# Mutating an antibody Fv against ribosomal protein bL21

The starting design is an antibody Fv that sits across several strands of bL21, a large ribosomal subunit protein from Chlorobiales.

Target sequence: MRALVEISDKQFFVTEGEKLFVPTQKAEAGDTLTFEKVLLQSDGAAASLSPSCKVTAKLLRHIKGDKVTVFKKKRRKRYRVTRGHRQGFSEIEILSVA

Starting heavy and light chains: VH: QVQLQQSGPELVRPGVSVKISCKGSGYTFTSHNMHWVKQSHAKSLEWIGVFFLVFNYINYNQKFKGRATMTVDKSSSTAYMELARLTSEDSAIYYCARDPGGKDLYLDMDYWGQGTSVTVSS VL: DIVLTQSPASLAVSLGQRATISCRASESVLMGSSNQLNWFQQKPGQPPKLLISAASSLESGVPARFIGSGSGTDFSLNIHPVEEDDTAMYFCQQDYMLPLTFGGGTKLEIK

Modelled complex:
Amino acid sequence: MRALVEISDKQFFVTEGEKLFVPTQKAEAGDTLTFEKVLLQSDGAAASLSPSCKVTAKLLRHIKGDKVTVFKKKRRKRYRVTRGHRQGFSEIEILSVA
Amino acid sequence: QVQLQQSGPELVRPGVSVKISCKGSGYTFTSHNMHWVKQSHAKSLEWIGVFFLVFNYINYNQKFKGRATMTVDKSSSTAYMELARLTSEDSAIYYCARDPGGKDLYLDMDYWGQGTSVTVSS
Amino acid sequence: DIVLTQSPASLAVSLGQRATISCRASESVLMGSSNQLNWFQQKPGQPPKLLISAASSLESGVPARFIGSGSGTDFSLNIHPVEEDDTAMYFCQQDYMLPLTFGGGTKLEIK
């Protein structure tokens, strides 16, 4: 079972049992999430638009993207360099598309 | 053999619309998806959207939503893309591309049309 | 939107040698065990042609000397041995999320 689902204003093709990274979700590891903005659904043999279809997922962890923070102190004492921001993501596992 | 035959070159003034056609042959037109892609003179490629023919559903790149209109004529196996309110930045080659993903929602643009050159000049 | 950054912008490779083209994604495109990254070849005056899907799966009719590799955010296309017919632009493209996006392209020339 596969669907086109909207999560945090981004659209993903998701399949039951697969893991993916999405924008940071407001939940804790182990929580179940429900996404109701399902645009398309397919079981591989039949396809439909279904406003009642939902995607449930398990939140696995939160992570940050790659960034660099350089901190210089003592020997150069008054210098602290902070560069870039890390974009946050949540890893989720698709439990069902139904 | 799969073929996508696009309409010929367009030369238009700013502010008007163009409608490009893409006729598919050699496959079951209604069981495949149809994409539209813009290639600017800098060779960069930009996805406009996809028509999911099985679903009768269209997904537009937000950048083109409101200006691009994608339609199909299933009886003639022809897809159309109309782009409104053209500016010089719309001068590009426009491609149609199919994918075999119809019912399974996998998007691999495997066959492309020859391209339609659109020139917007004042 | 996922930004794909290709390098180099162009390269010239001697006949029979190896060409390596890199593609870096601004976000991971790995879904399960499948990398949602494709490679296209565009010869002068022609539309793009799909070479490789899912980072490493060769499309029908494409020579085995085209090898895609990588995972997550870092991908490469290797061509070995390079033949004269390989003169083209090469693009990576992701289908991890919408909108679909392409890399800026890499021009390969045979010197």

Numbering runs sequentially along each chain. Antibody residues are marked heavy or light, and unmarked residues belong to the target. All structures and binding effects here are computed, not measured.

On the heavy side, CDR-H2 gathers aromatic rings around L40, while heavy L105 in CDR-H3 lies against R2, A3, F13, L40 and S42. On the light side, CDR-L3 meets the strand from K10 to F13, and CDR-L1 follows E18 to F21. Main-chain hydrogen bonds join light L98 to Q11 and light G32 to K19. Each round mutates the template, meaning the best design so far.

## Round 1: light M97D

Light M97D, in CDR-L3, is predicted to weaken binding greatly. The methionine rests against K10 and F12, whereas the variant has no reliable placement on the target. Aspartate might seem a partner for K10, but a short, charged group probably cannot replace a flexible nonpolar chain beside the F12 ring.

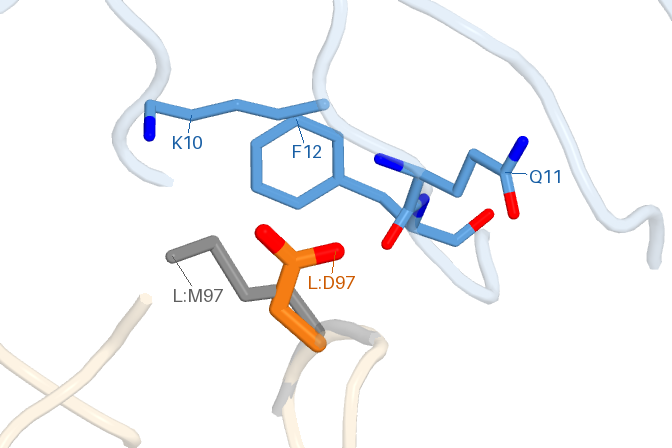
Light M97D laid onto the template's pose near K10, Q11 and F12, with the old side chain gray, the new one orange and target residues blue. Here and below, any dashes link polar atoms that lie close in one sampled model; the description keeps to bonds found in a majority of the models.

## Round 2: heavy F55E and Y106L

With heavy F55E in CDR-H2 and heavy Y106L in CDR-H3, the modelled interaction gets weaker. The glutamate keeps the ring's contacts with L40, A47 and S48, and trades Q41 for L49. The leucine only grazes R2, where the tyrosine packed, and heavy F52 loses F13. Either a charge among leucines or poorer cover of R2 could be responsible.

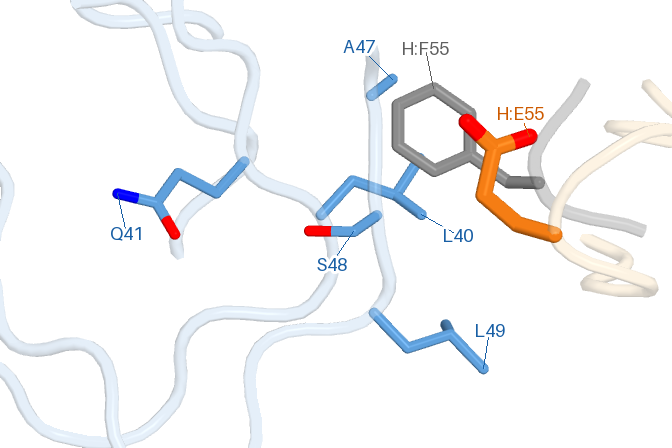
Heavy F55E with L40, Q41, A47, S48 and L49.

## Round 3: heavy Y57R

Heavy Y57R leaves the ranking about level. Like the tyrosine, the arginine lies on L40, presumably through its aliphatic stem, and both it and heavy F55 now reach L49. The added contact brings no clear benefit, so the tyrosine stays.

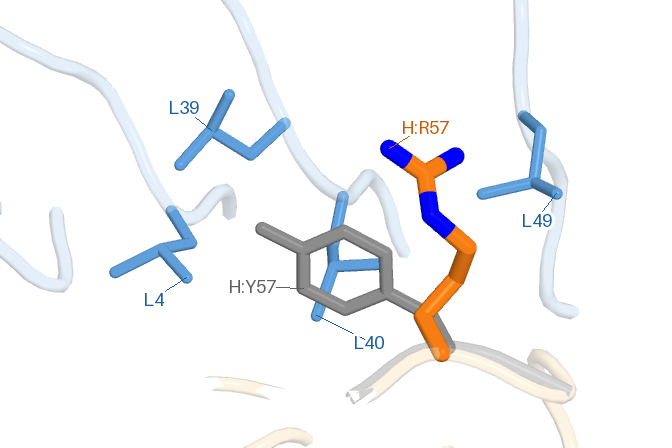
Heavy Y57R with L4, L39, L40 and L49.

## Round 4: light D95Q and Y96L

Light D95Q and Y96L, neighbors in CDR-L3, together rank higher. The aspartate had no consistent contact, and the glutamine just brushes R2 and F13. The leucine keeps F12, gives up the tyrosine's packing on L20 and hydrogen bond to the F21 backbone, and gains a main-chain hydrogen bond with F13. Nearby, light M31 shifts from F13 to V14.

A smaller side chain may let the loop pair more closely with the target strand, though neither mutation is tested alone. Both enter the template.

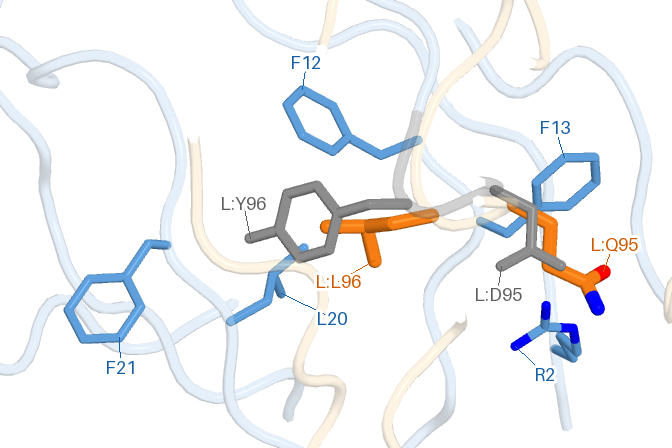
Light Y96L and D95Q with R2, F12, F13, L20 and F21.

## Round 5: heavy F52L and L105Y

Combining heavy F52L with heavy L105Y ranks far lower. In the template both residues touch L40, and heavy L105 also fits against R2, A3, F13 and Q41. The variant cannot be placed with confidence. A bulky, polar-tipped tyrosine may suit that site poorly, but the lost CDR-H2 ring could also matter.

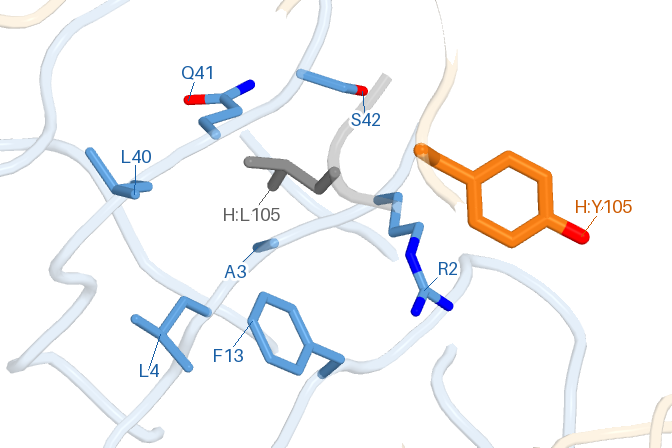
Heavy L105Y laid onto the template's pose among R2, A3, F13, L40 and S42.

## Round 6: light M31L and M97R

The modelled interaction gets much weaker with light M31L and M97R. The original methionines cover separate patches: V14, T15, E18 and L20 for light M31, and K10 and F12 for light M97. No dependable pose emerges. Arginine would bring a positive charge beside K10, and round 1 already suggests that this position dislikes charge, although the pair leaves the cause open.

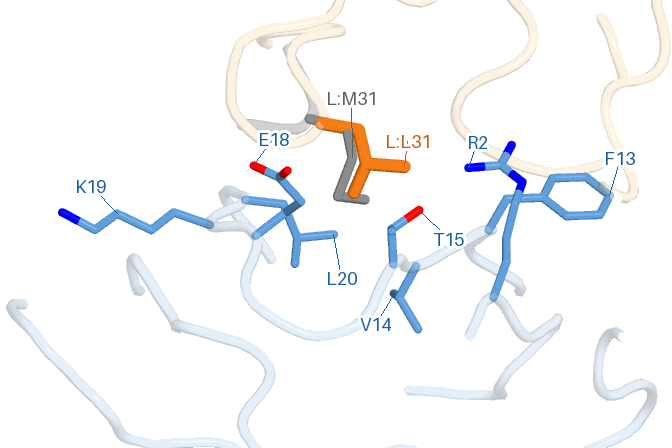
Light M31L laid onto the template's pose near V14, T15, E18 and L20.

## Round 7: heavy K103M and L105Y

Heavy K103M and L105Y, both in CDR-H3, are predicted to weaken binding sharply. The lysine lies along D43 and G44, and methionine removes its charge beside that acidic loop. The variant's placement is too uncertain to read contacts from. The tyrosine is shared with round 5, which makes it the leading suspect without isolating it.

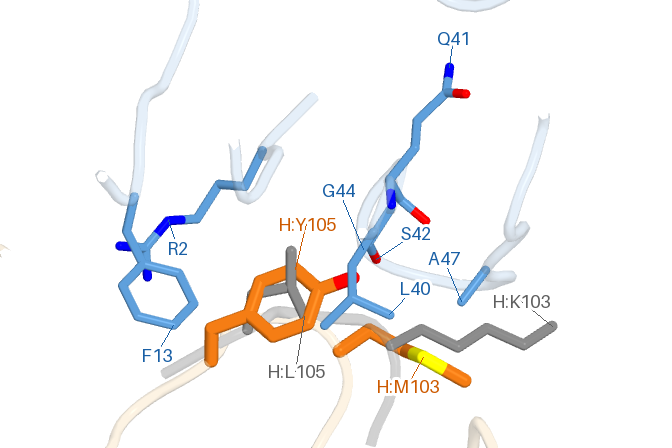
Heavy L105Y and K103M with R2, F13, L40, S42 and G44.

## Round 8: heavy L105F

On its own, heavy L105F ranks lower. The ring retains the leucine's contacts, including the backbone hydrogen bond to R2, and adds S42. Heavy D104 gains a backbone hydrogen bond to R2, while heavy Y106 loses its packing there. Since phenylalanine is also nonpolar, the likely problem is shape, with the larger ring disturbing the surrounding loop.

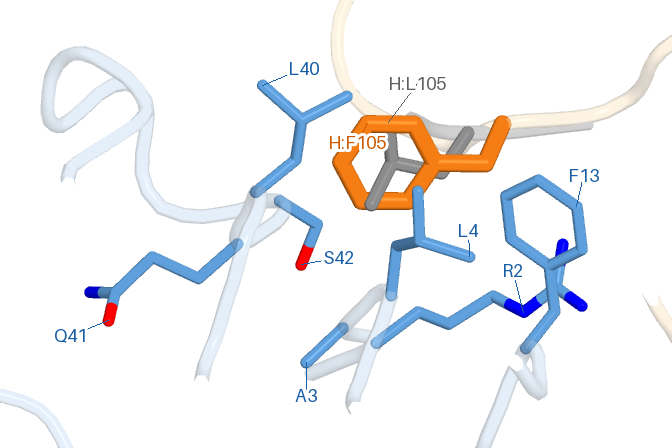
Heavy L105F among R2, A3, F13, L40, Q41 and S42.

## Round 9: heavy L107F

Heavy L107F makes the modelled interaction far weaker. Both side chains touch F13, and the shifts elsewhere, at heavy F55 and K103, look harmless. The contacts do not explain so large a drop, though crowding by the ring is possible.

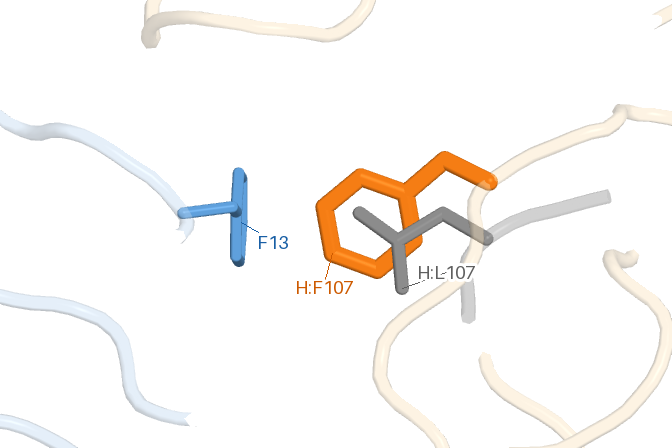
Heavy L107F beside F13.

## Round 10: heavy K103R and light M31L

Heavy K103R with light M31L is predicted to strengthen binding. Arginine extends the lysine's packing to S42 and hydrogen-bonds to the backbone of D43 and G44, a natural role for a guanidinium group beside a loop. The leucine holds V14, E18 and L20 while releasing T15.

Both mutations are carried forward, with the credit undivided. Because light M31L is tolerated here, light M97R becomes the likelier cause of the drop in round 6.

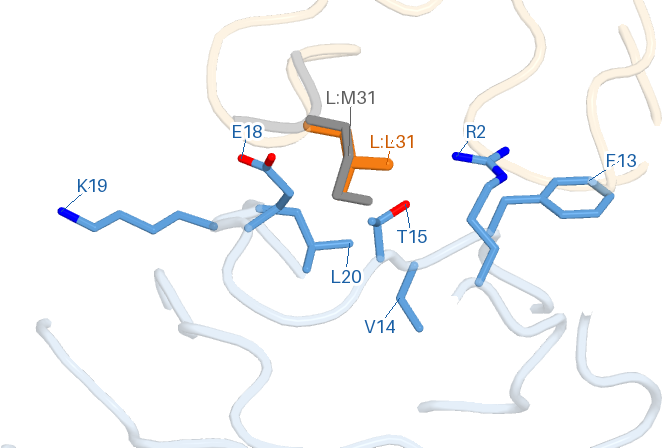
Light M31L with V14, T15, E18 and L20.

## Round 11: heavy R103H

Predicted binding is essentially unchanged by heavy R103H. Histidine sits against G44 and A45 and lacks the arginine's hydrogen bonds to the loop, so those bonds appear dispensable. The template keeps arginine.

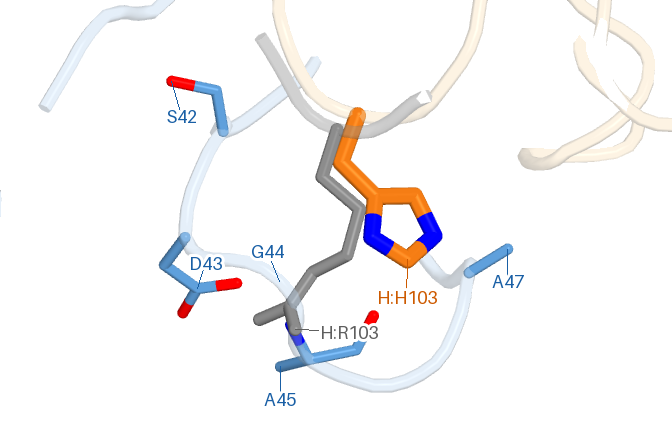
Heavy R103H with S42, D43, G44 and A45.

## Round 12: light G32E and L98T

The variant carrying light G32E and L98T ranks far lower. Both positions make main-chain hydrogen bonds in the template, to K19 and Q11 respectively, and the leucine also covers L4 and F13. The variant finds no convincing pose. Glutamate may not suit a backbone shape that glycine allows, and threonine offers less nonpolar surface; either could contribute.

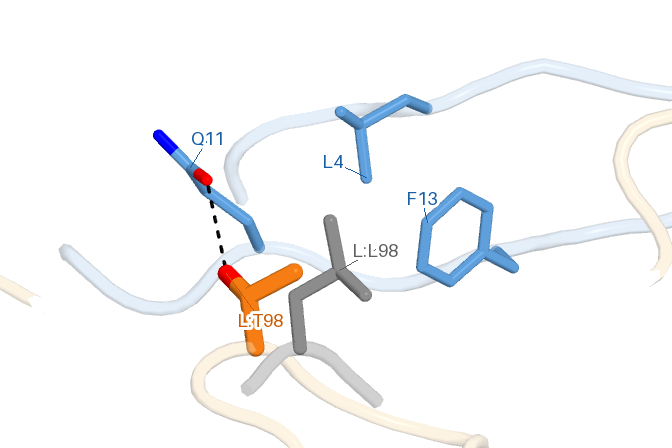
Light L98T with L4, Q11 and F13.

## Round 13: heavy F55I

With heavy F55I, the modelled interaction gets stronger. The ring had spread over L40, Q41, G44 and A47, whereas isoleucine touches only L40 and S48. Heavy R103 gains a backbone hydrogen bond to S42 and loses its bond to G44, and heavy D104 loses its bond to R2. A compact nonpolar side chain seems to fit better here despite covering less. Isoleucine joins the template.

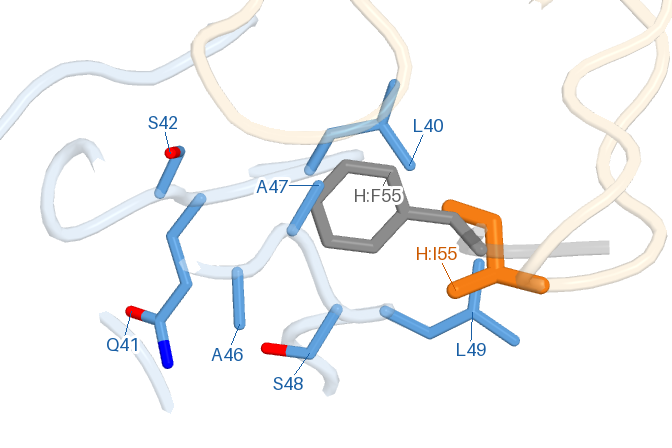
Heavy F55I with L40, Q41, A47 and S48.

## Round 14: heavy L105N and light G32P

Together, heavy L105N and light G32P are predicted to weaken binding severely. The variant's pose is unreliable, but each mutation has a plausible cost. Asparagine puts a polar amide where leucine meets A3, F13 and L40. Proline restricts the backbone and lacks the amide hydrogen that glycine may use to pair with K19.

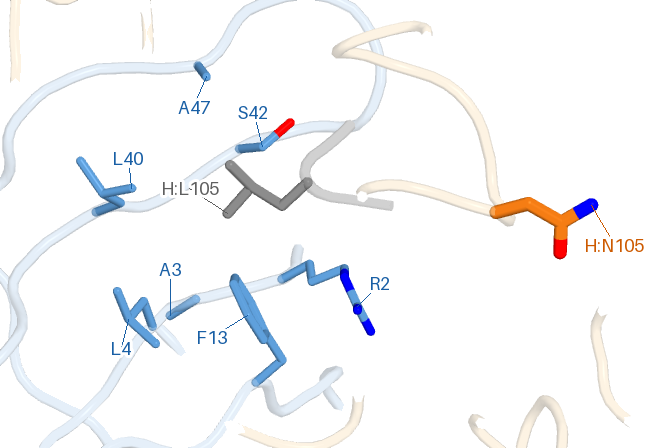
Heavy L105N laid onto the template's pose among R2, A3, F13, L40 and S42.

## Round 15: heavy I55F and light L96F

Heavy I55F with light L96F ranks lower. The restored heavy-chain ring keeps L40 and trades S48 for Q41. The light-chain ring adds L20 while preserving the F12 contact and the main-chain bond to F13. Elsewhere, heavy Y57 loses L49, heavy R103 loses A45 and light S28 loses F21. Undoing round 13 could account for the decline, so the effect of light L96F remains uncertain.

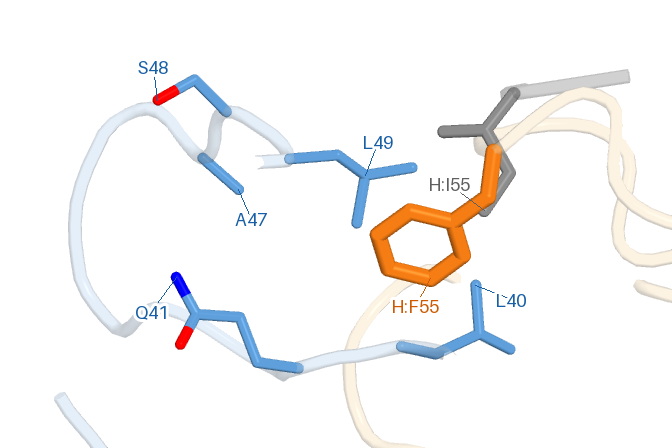
Heavy I55F with L40, Q41, A47, S48 and L49.

## What the target wants from a binder

The best design is the round 13 template, which carries heavy F55I and K103R with light M31L, D95Q and Y96L. It ranks far higher than the start and has a confidently predicted interface.

Final sequences: VH: QVQLQQSGPELVRPGVSVKISCKGSGYTFTSHNMHWVKQSHAKSLEWIGVFFLVINYINYNQKFKGRATMTVDKSSSTAYMELARLTSEDSAIYYCARDPGGRDLYLDMDYWGQGTSVTVSS VL: DIVLTQSPASLAVSLGQRATISCRASESVLLGSSNQLNWFQQKPGQPPKLLISAASSLESGVPARFIGSGSGTDFSLNIHPVEEDDTAMYFCQQQLMLPLTFGGGTKLEIK

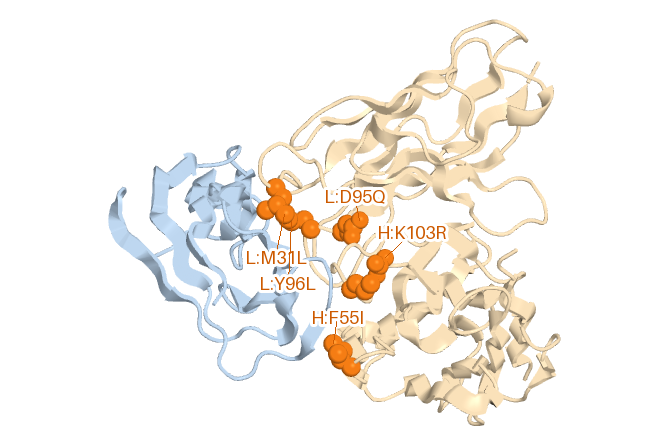
The final complex, with the target pale blue, the binder pale orange and side chains that differ from the start as orange spheres.

The predictions favor modestly sized nonpolar side chains over the surface around F13 and L40. Leucine is preferred to phenylalanine at heavy 105 and 107, and isoleucine to phenylalanine at heavy 55. Light M97 supplies nonpolar contact with K10 and F12, while leucines at light 31, 96 and 98 cover L20, F12 and F13 respectively, though their individual contributions are not isolated.

Main-chain hydrogen bonds also carry the modelled interface: light G32 to K19, light L96 to F13, light L98 to Q11, and heavy L105 to R2. There is more freedom at heavy 57, which accepts tyrosine or arginine, and at heavy 103, which accepts arginine or histidine.

The predictions argue against charge at light 97 and against aromatic or polar replacements at heavy 105. They also suggest keeping light G32, although it is only changed alongside other mutations. On this surface, a close fit appears to matter more than touching additional residues.